A helical protein surface that mixes small hydrophobic patches with carboxylates and amides poses a chemical problem: a binder must cover the nonpolar parts while compensating the polar groups for the water they lose. The target here is a DUF1657 domain-containing protein from Clostridia, and the binder is an antibody Fv with heavy (HC) and light (LC) chains, each numbered sequentially. All structures are computed, and every binding outcome is inferred from them rather than measured.

Target sequence: MSVGKQLHQTLASLRSAKTDMETYALSTEDKDAQKLYADCENQLENMINSFAGRVNYVEEQEPQYNVKKQMQENNQQKS

Starting design: VH: QVQLQESGPGLVKPSQTLSLTCSFSGFQLPFSRLEVGWIRQPSGKGLEWLAYIDNEDEKYYNPSLKSRLTISKDTSKNQVSLKITSVTAADTAVYFCARVWFGVFDYWGQGTLVTVSS VL: DIQMTQSTSSLSASVGDRVTITCRASQRIDDDLAWYQQKPGKAVKLLIYYADRVLSGVPSRFSGSGSGTDYTLTISSLQQEDFATYFCQQFDSTPWTFGQGTKLEIK

Initially, HC contacts the target between Glu22 and Glu41, and LC between Lys35 and Asn46. Each step alters the working design, the best variant so far, and is judged against it. Residues without a chain label belong to the target.

The first step combines HC Trp101His and LC Val54Tyr, and the variant's predicted binding falls far short of the starting design's. HC Trp101 packs against Ala38 and Glu41 and hydrogen-bonds to the latter, while LC Val54 bonds to Asn42 through its backbone. The variant cannot be placed reliably on the target. The smaller histidine may cover too little surface, but the two effects cannot be separated. Neither substitution is kept.

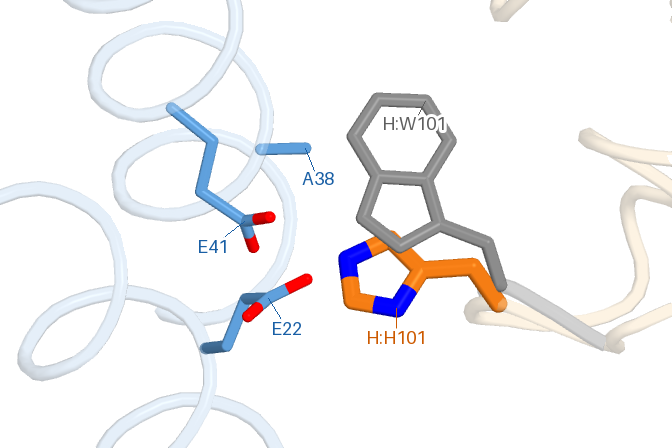
HC Trp101His is overlaid on the earlier pose, with the old side chain gray, the new one orange, and target Glu22, Ala38 and Glu41 blue. In every panel, a dashed line is a polar contact in that particular model; the text follows the consensus of the predictions, so the two can differ.

The next substitution, HC Phe102Tyr, has a favorable effect on predicted binding. Phenylalanine lies against Ala25, Gln34 and Ala38. Tyrosine preserves these contacts, reaches Tyr37, and hydrogen-bonds to Glu41 and the Ala38 backbone. Its hydroxyl probably helps by satisfying polar groups beside the patch that the ring covers. Elsewhere, HC Gln28 gains a hydrogen bond to Thr19. This variant becomes the working design.

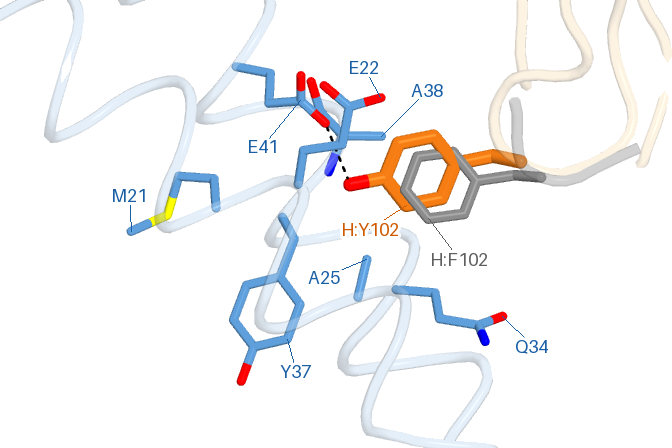
HC Phe102Tyr is shown among target residues including Ala25, Gln34, Tyr37, Ala38 and Glu41.

Carrying HC Asn55His and HC Val104Ser, the antibody is predicted to be a stronger binder. Histidine keeps the asparagine's packing against Leu26 and adds a hydrogen bond to that residue's backbone. HC position 104 makes no persistent target contact in either form. The new bond is a plausible cause, although an indirect contribution from serine remains possible. Both substitutions are carried forward.

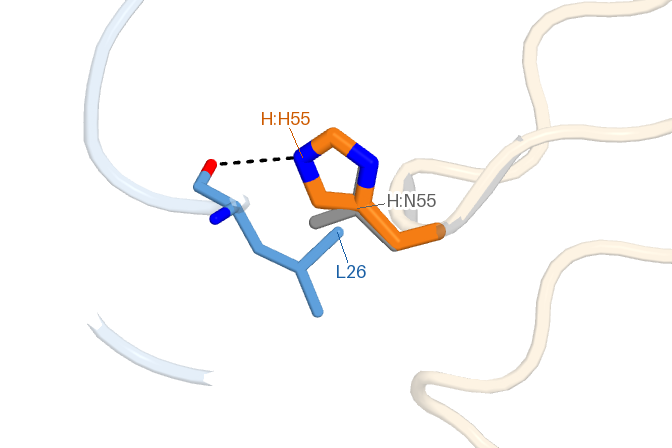
HC Asn55His is shown beside target Leu26.

With HC Trp101Lys and LC Ser56Asn, modelled binding suffers greatly. Lysine replaces the broad indole over Ala38 and Glu41 with a flexible charged chain. Asparagine enlarges a serine that touches Glu45 and hydrogen-bonds to Asn42, Asn46 and Asn49. No dependable pose emerges to show which change matters, and the working design stands.

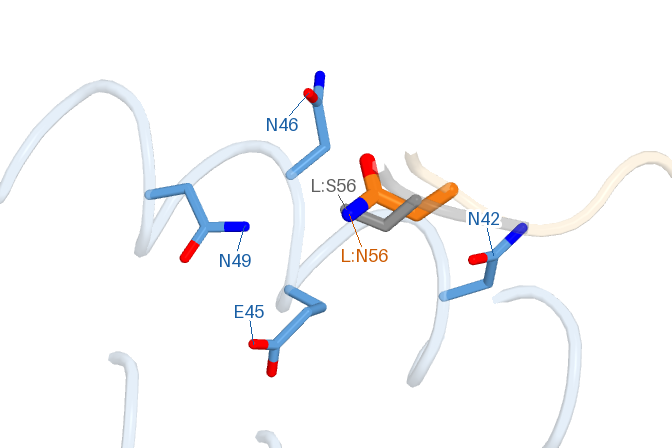
LC Ser56Asn is shown with target Asn42, Glu45, Asn46 and Asn49.

The variant with HC Trp101Phe and LC Arg53Leu is expected to bind far less tightly than the working design. Phenylalanine lacks the indole NH that can donate to Glu41, and leucine cannot reproduce the arginine's salt bridge to Asp39. Either loss could contribute, but the variant's placement is too uncertain to reveal its contacts. It is set aside.

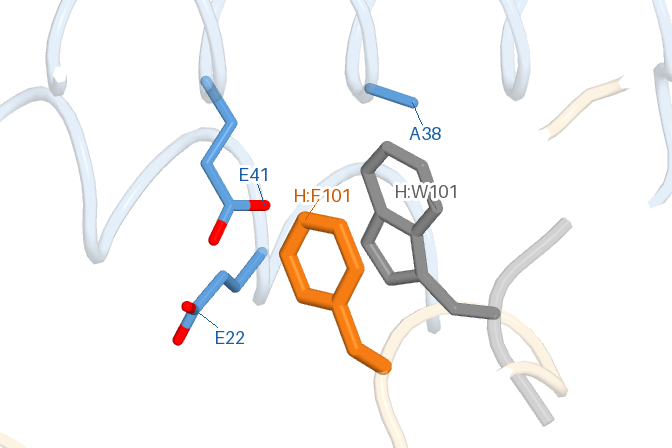
HC Trp101Phe appears with target Glu22, Ala38 and Glu41.

For the pairing of HC Trp101Phe and HC Tyr102Phe, predicted binding deteriorates sharply. HC Phe101 only grazes Ala38 and Glu41, while HC Phe102 retains packing with just Ala25 and Ala38. Neither ring can hydrogen-bond to Glu41. HC Arg99 gains a salt bridge to that carboxylate, apparently without making up the loss, and the pair is dropped.

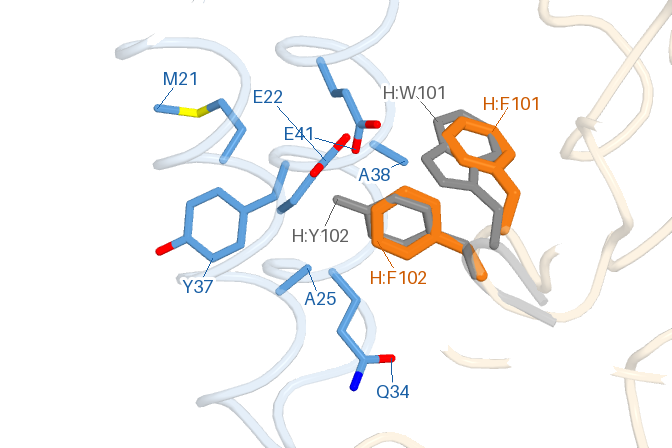
HC Trp101Phe and HC Tyr102Phe are drawn with target residues including Ala25, Gln34, Tyr37, Ala38 and Glu41.

With HC Arg33Ala and LC Phe91Tyr, computed binding roughly parallels that of the working design. HC position 33 only brushes Leu26 before and after, and neither ring at LC position 91 contacts the target consistently. Such marginal involvement probably explains the tolerance. The working design is unchanged.

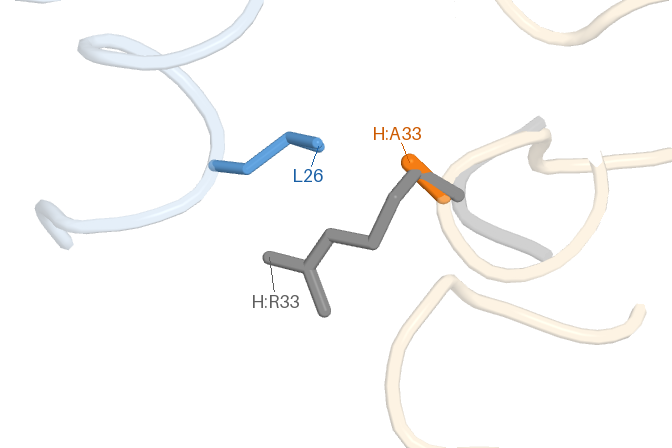
HC Arg33Ala is shown near target Leu26.

The combined effect of LC Tyr50Glu and LC Ser56His is unfavorable for predicted binding. Glutamate, like tyrosine, lies against Lys35, but forms no salt bridge. Histidine keeps the backbone bond to Asn42 and packs against Asn42, Glu45 and Asn46, yet loses the serine's hydrogen bonds to Asn46 and Asn49. Also gone are the HC Tyr102 bond to Ala38 and the packing of LC Arg53 against Asp39. Neither substitution is retained.

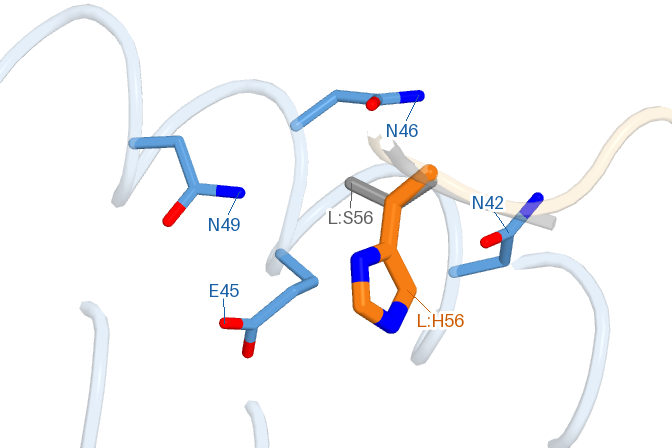
LC Ser56His is drawn beside target Asn42, Glu45, Asn46 and Asn49.

Carrying LC Arg53Glu alone, the antibody is modelled as a far weaker binder. The side chain still touches Asp39, but a salt bridge gives way to neighboring negative charges, and HC Tyr102 loses its bond to Ala38. Repulsion between the carboxylates is the likeliest explanation. Arginine stays.

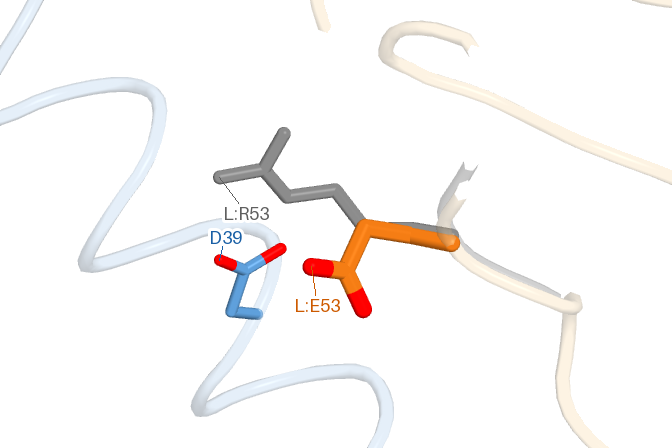
LC Arg53Glu is shown with target Asp39.

When HC Gln28Phe accompanies HC Trp101Phe, predicted binding suffers heavily. HC Phe28 keeps the glutamine's contact with Arg15 but cannot hydrogen-bond to Thr19. HC Phe101 again scarcely reaches Ala38 and Glu41, and the HC Tyr102 bond to Ala38 disappears. The recurring losses suggest that the tryptophan matters, although none of these variants changes it alone. Both substitutions are discarded.

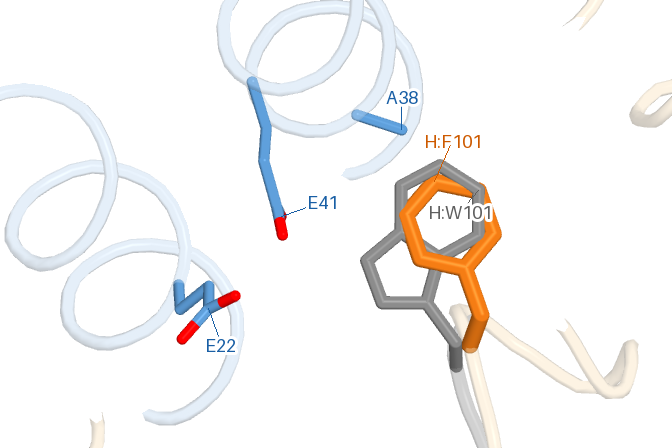
HC Trp101Phe is viewed alongside target Glu22, Ala38 and Glu41.

The variant with HC Gln28Ser and LC Arg53Ile is predicted to bind much less tightly. Serine shortens the side chain that meets Arg15 and Thr19, while isoleucine puts a branched hydrocarbon where arginine pairs with Asp39. Covering that carboxylate without a polar partner could be costly, but without a trustworthy pose this remains conjecture. The working design stands.

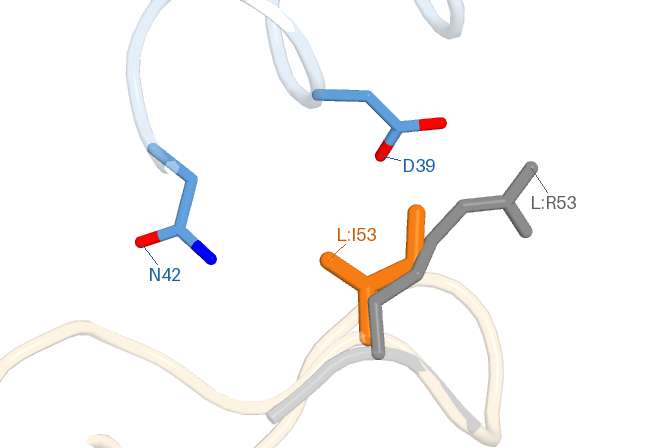
LC Arg53Ile is superimposed on the earlier pose, with target Asp39 and Asn42.

For the LC Tyr50Gln variant, computed binding deteriorates. Glutamine still rests against Lys35, but Ala38 loses both its packing with LC Tyr49 and its backbone bond to HC Tyr102. The aromatic ring may help to seat its neighbors, which would also fit the earlier result with glutamate here. Tyrosine is retained.

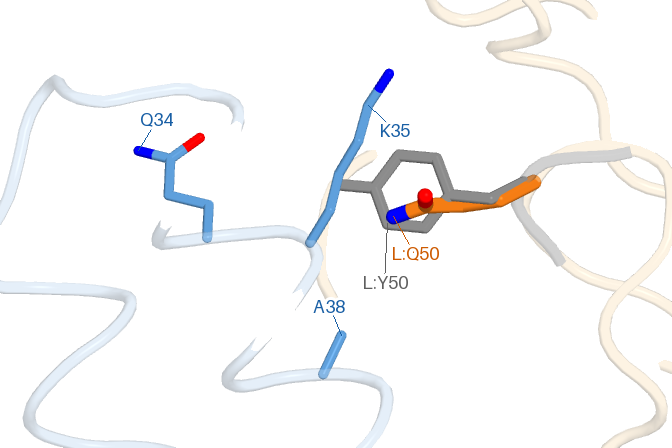
LC Tyr50Gln appears with target Gln34, Lys35 and Ala38.

With LC Val54Tyr alone, the variant underperforms the working design in predicted binding. The backbone hydrogen bond to Asn42 survives, so the contacts do not explain the decline. The loss is smaller than in the first step, suggesting that HC Trp101His contributes there. Valine stays.

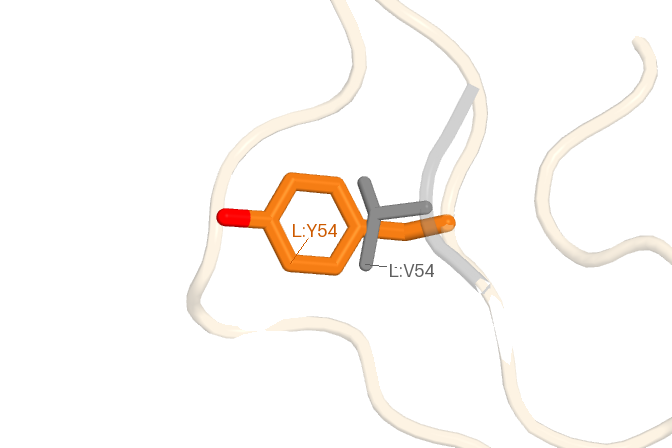
LC Val54Tyr is shown with no target residue near enough to draw.

Together, HC Gln28Ser and HC Val100Ile have a favorable effect on modelled binding. Serine gives up the Arg15 contact but keeps a hydrogen bond to Thr19, and HC position 100 has no lasting target contact before or after. HC Tyr102 exchanges its backbone partner, Ala38, for Met21. The loop may settle differently, though neither substitution can be credited alone. Both enter the working design. That serine is tolerated here also points to LC Arg53Ile as the likelier liability in their earlier pairing.

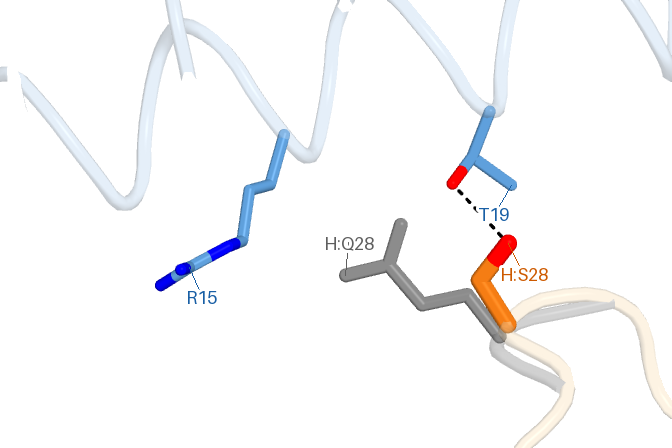
HC Gln28Ser is shown with target Arg15 and Thr19.

Carrying HC Arg99Lys and LC Arg53Asn, the antibody is expected to bind about as well as the working design. Lysine preserves the salt bridge to Glu22, whereas asparagine loses the one to Asp39 and hardly touches that residue. Meanwhile, LC Asp32 gains a salt bridge to Lys31, and HC Tyr102 bonds to the Tyr37 backbone. These gains may compensate, so the Asp39 pairing appears dispensable in this setting. The substitutions are not adopted.

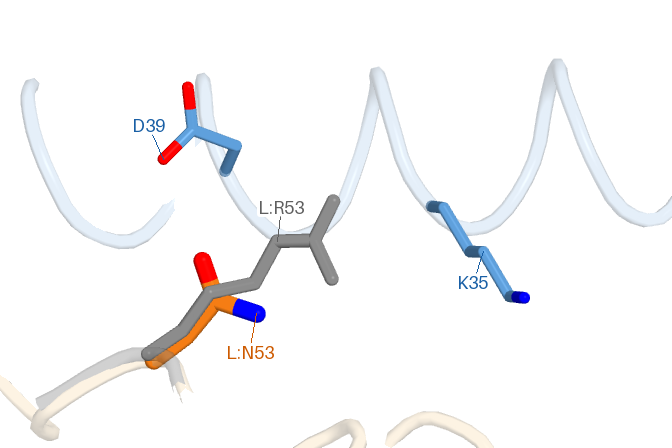
LC Arg53Asn is drawn with target Lys35 and Asp39.

With HC His55Leu and HC Tyr102Phe, predicted binding suffers severely. Both new side chains preserve the old packing, but the hydrogen bonds from HC position 55 to Leu26 and from HC position 102 to Met21 and Glu41 vanish. LC Tyr50 also loses contact with Ala38. Packing alone seems a poor replacement for packing with polar bonds, and the pair is rejected.

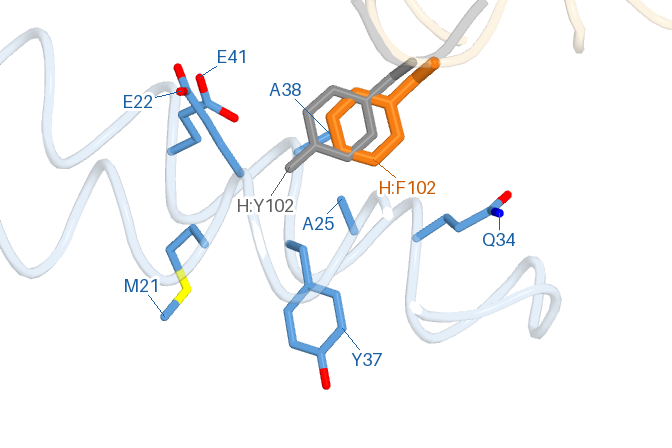
HC Tyr102Phe is shown among target residues including Met21, Ala25, Tyr37, Ala38 and Glu41.

The best design overall carries HC Gln28Ser, Asn55His, Val100Ile, Phe102Tyr and Val104Ser, with LC unchanged. Its predicted binding is far better than that of the start, and its interface is modelled with confidence.

Final design: VH: QVQLQESGPGLVKPSQTLSLTCSFSGFSLPFSRLEVGWIRQPSGKGLEWLAYIDHEDEKYYNPSLKSRLTISKDTSKNQVSLKITSVTAADTAVYFCARIWYGSFDYWGQGTLVTVSS VL: DIQMTQSTSSLSASVGDRVTITCRASQRIDDDLAWYQQKPGKAVKLLIYYADRVLSGVPSRFSGSGSGTDYTLTISSLQQEDFATYFCQQFDSTPWTFGQGTKLEIK

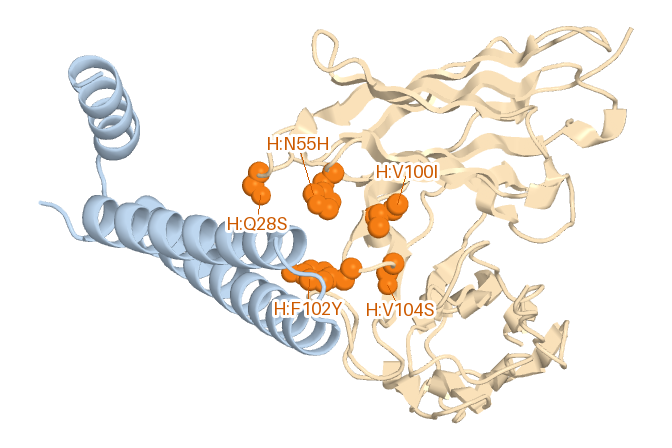
The final complex shows the target in pale blue and the binder in pale orange, with side chains that differ from the start as orange spheres.

Against this target, the predictions favor side chains that pack and hydrogen-bond at once. At the center, HC Trp101 and HC Tyr102 both bond to Glu41, while the tyrosine covers Ala25, Gln34, Tyr37 and Ala38. The evidence is most direct for the tyrosine hydroxyl, but every variant lacking the tryptophan fares far worse. Around them, the favored design has histidine at HC position 55 for Leu26, a small polar residue at HC position 28 for Thr19, and a positive charge at HC position 99 for Glu22, although these are varied only in pairs.

On LC, the predictions favor tyrosine at position 50 against Lys35, arginine at position 53 beside Asp39, valine over tyrosine at position 54, and probably serine at position 56 among the target's asparagines. LC Tyr49, never varied, bonds to Asp39 and Asn42. The changes to avoid are a negative charge, and possibly a purely hydrophobic side chain, facing Asp39, a smaller residue in place of the central tryptophan, and substitutions that keep the packing while removing the hydrogen-bond donors around Glu41.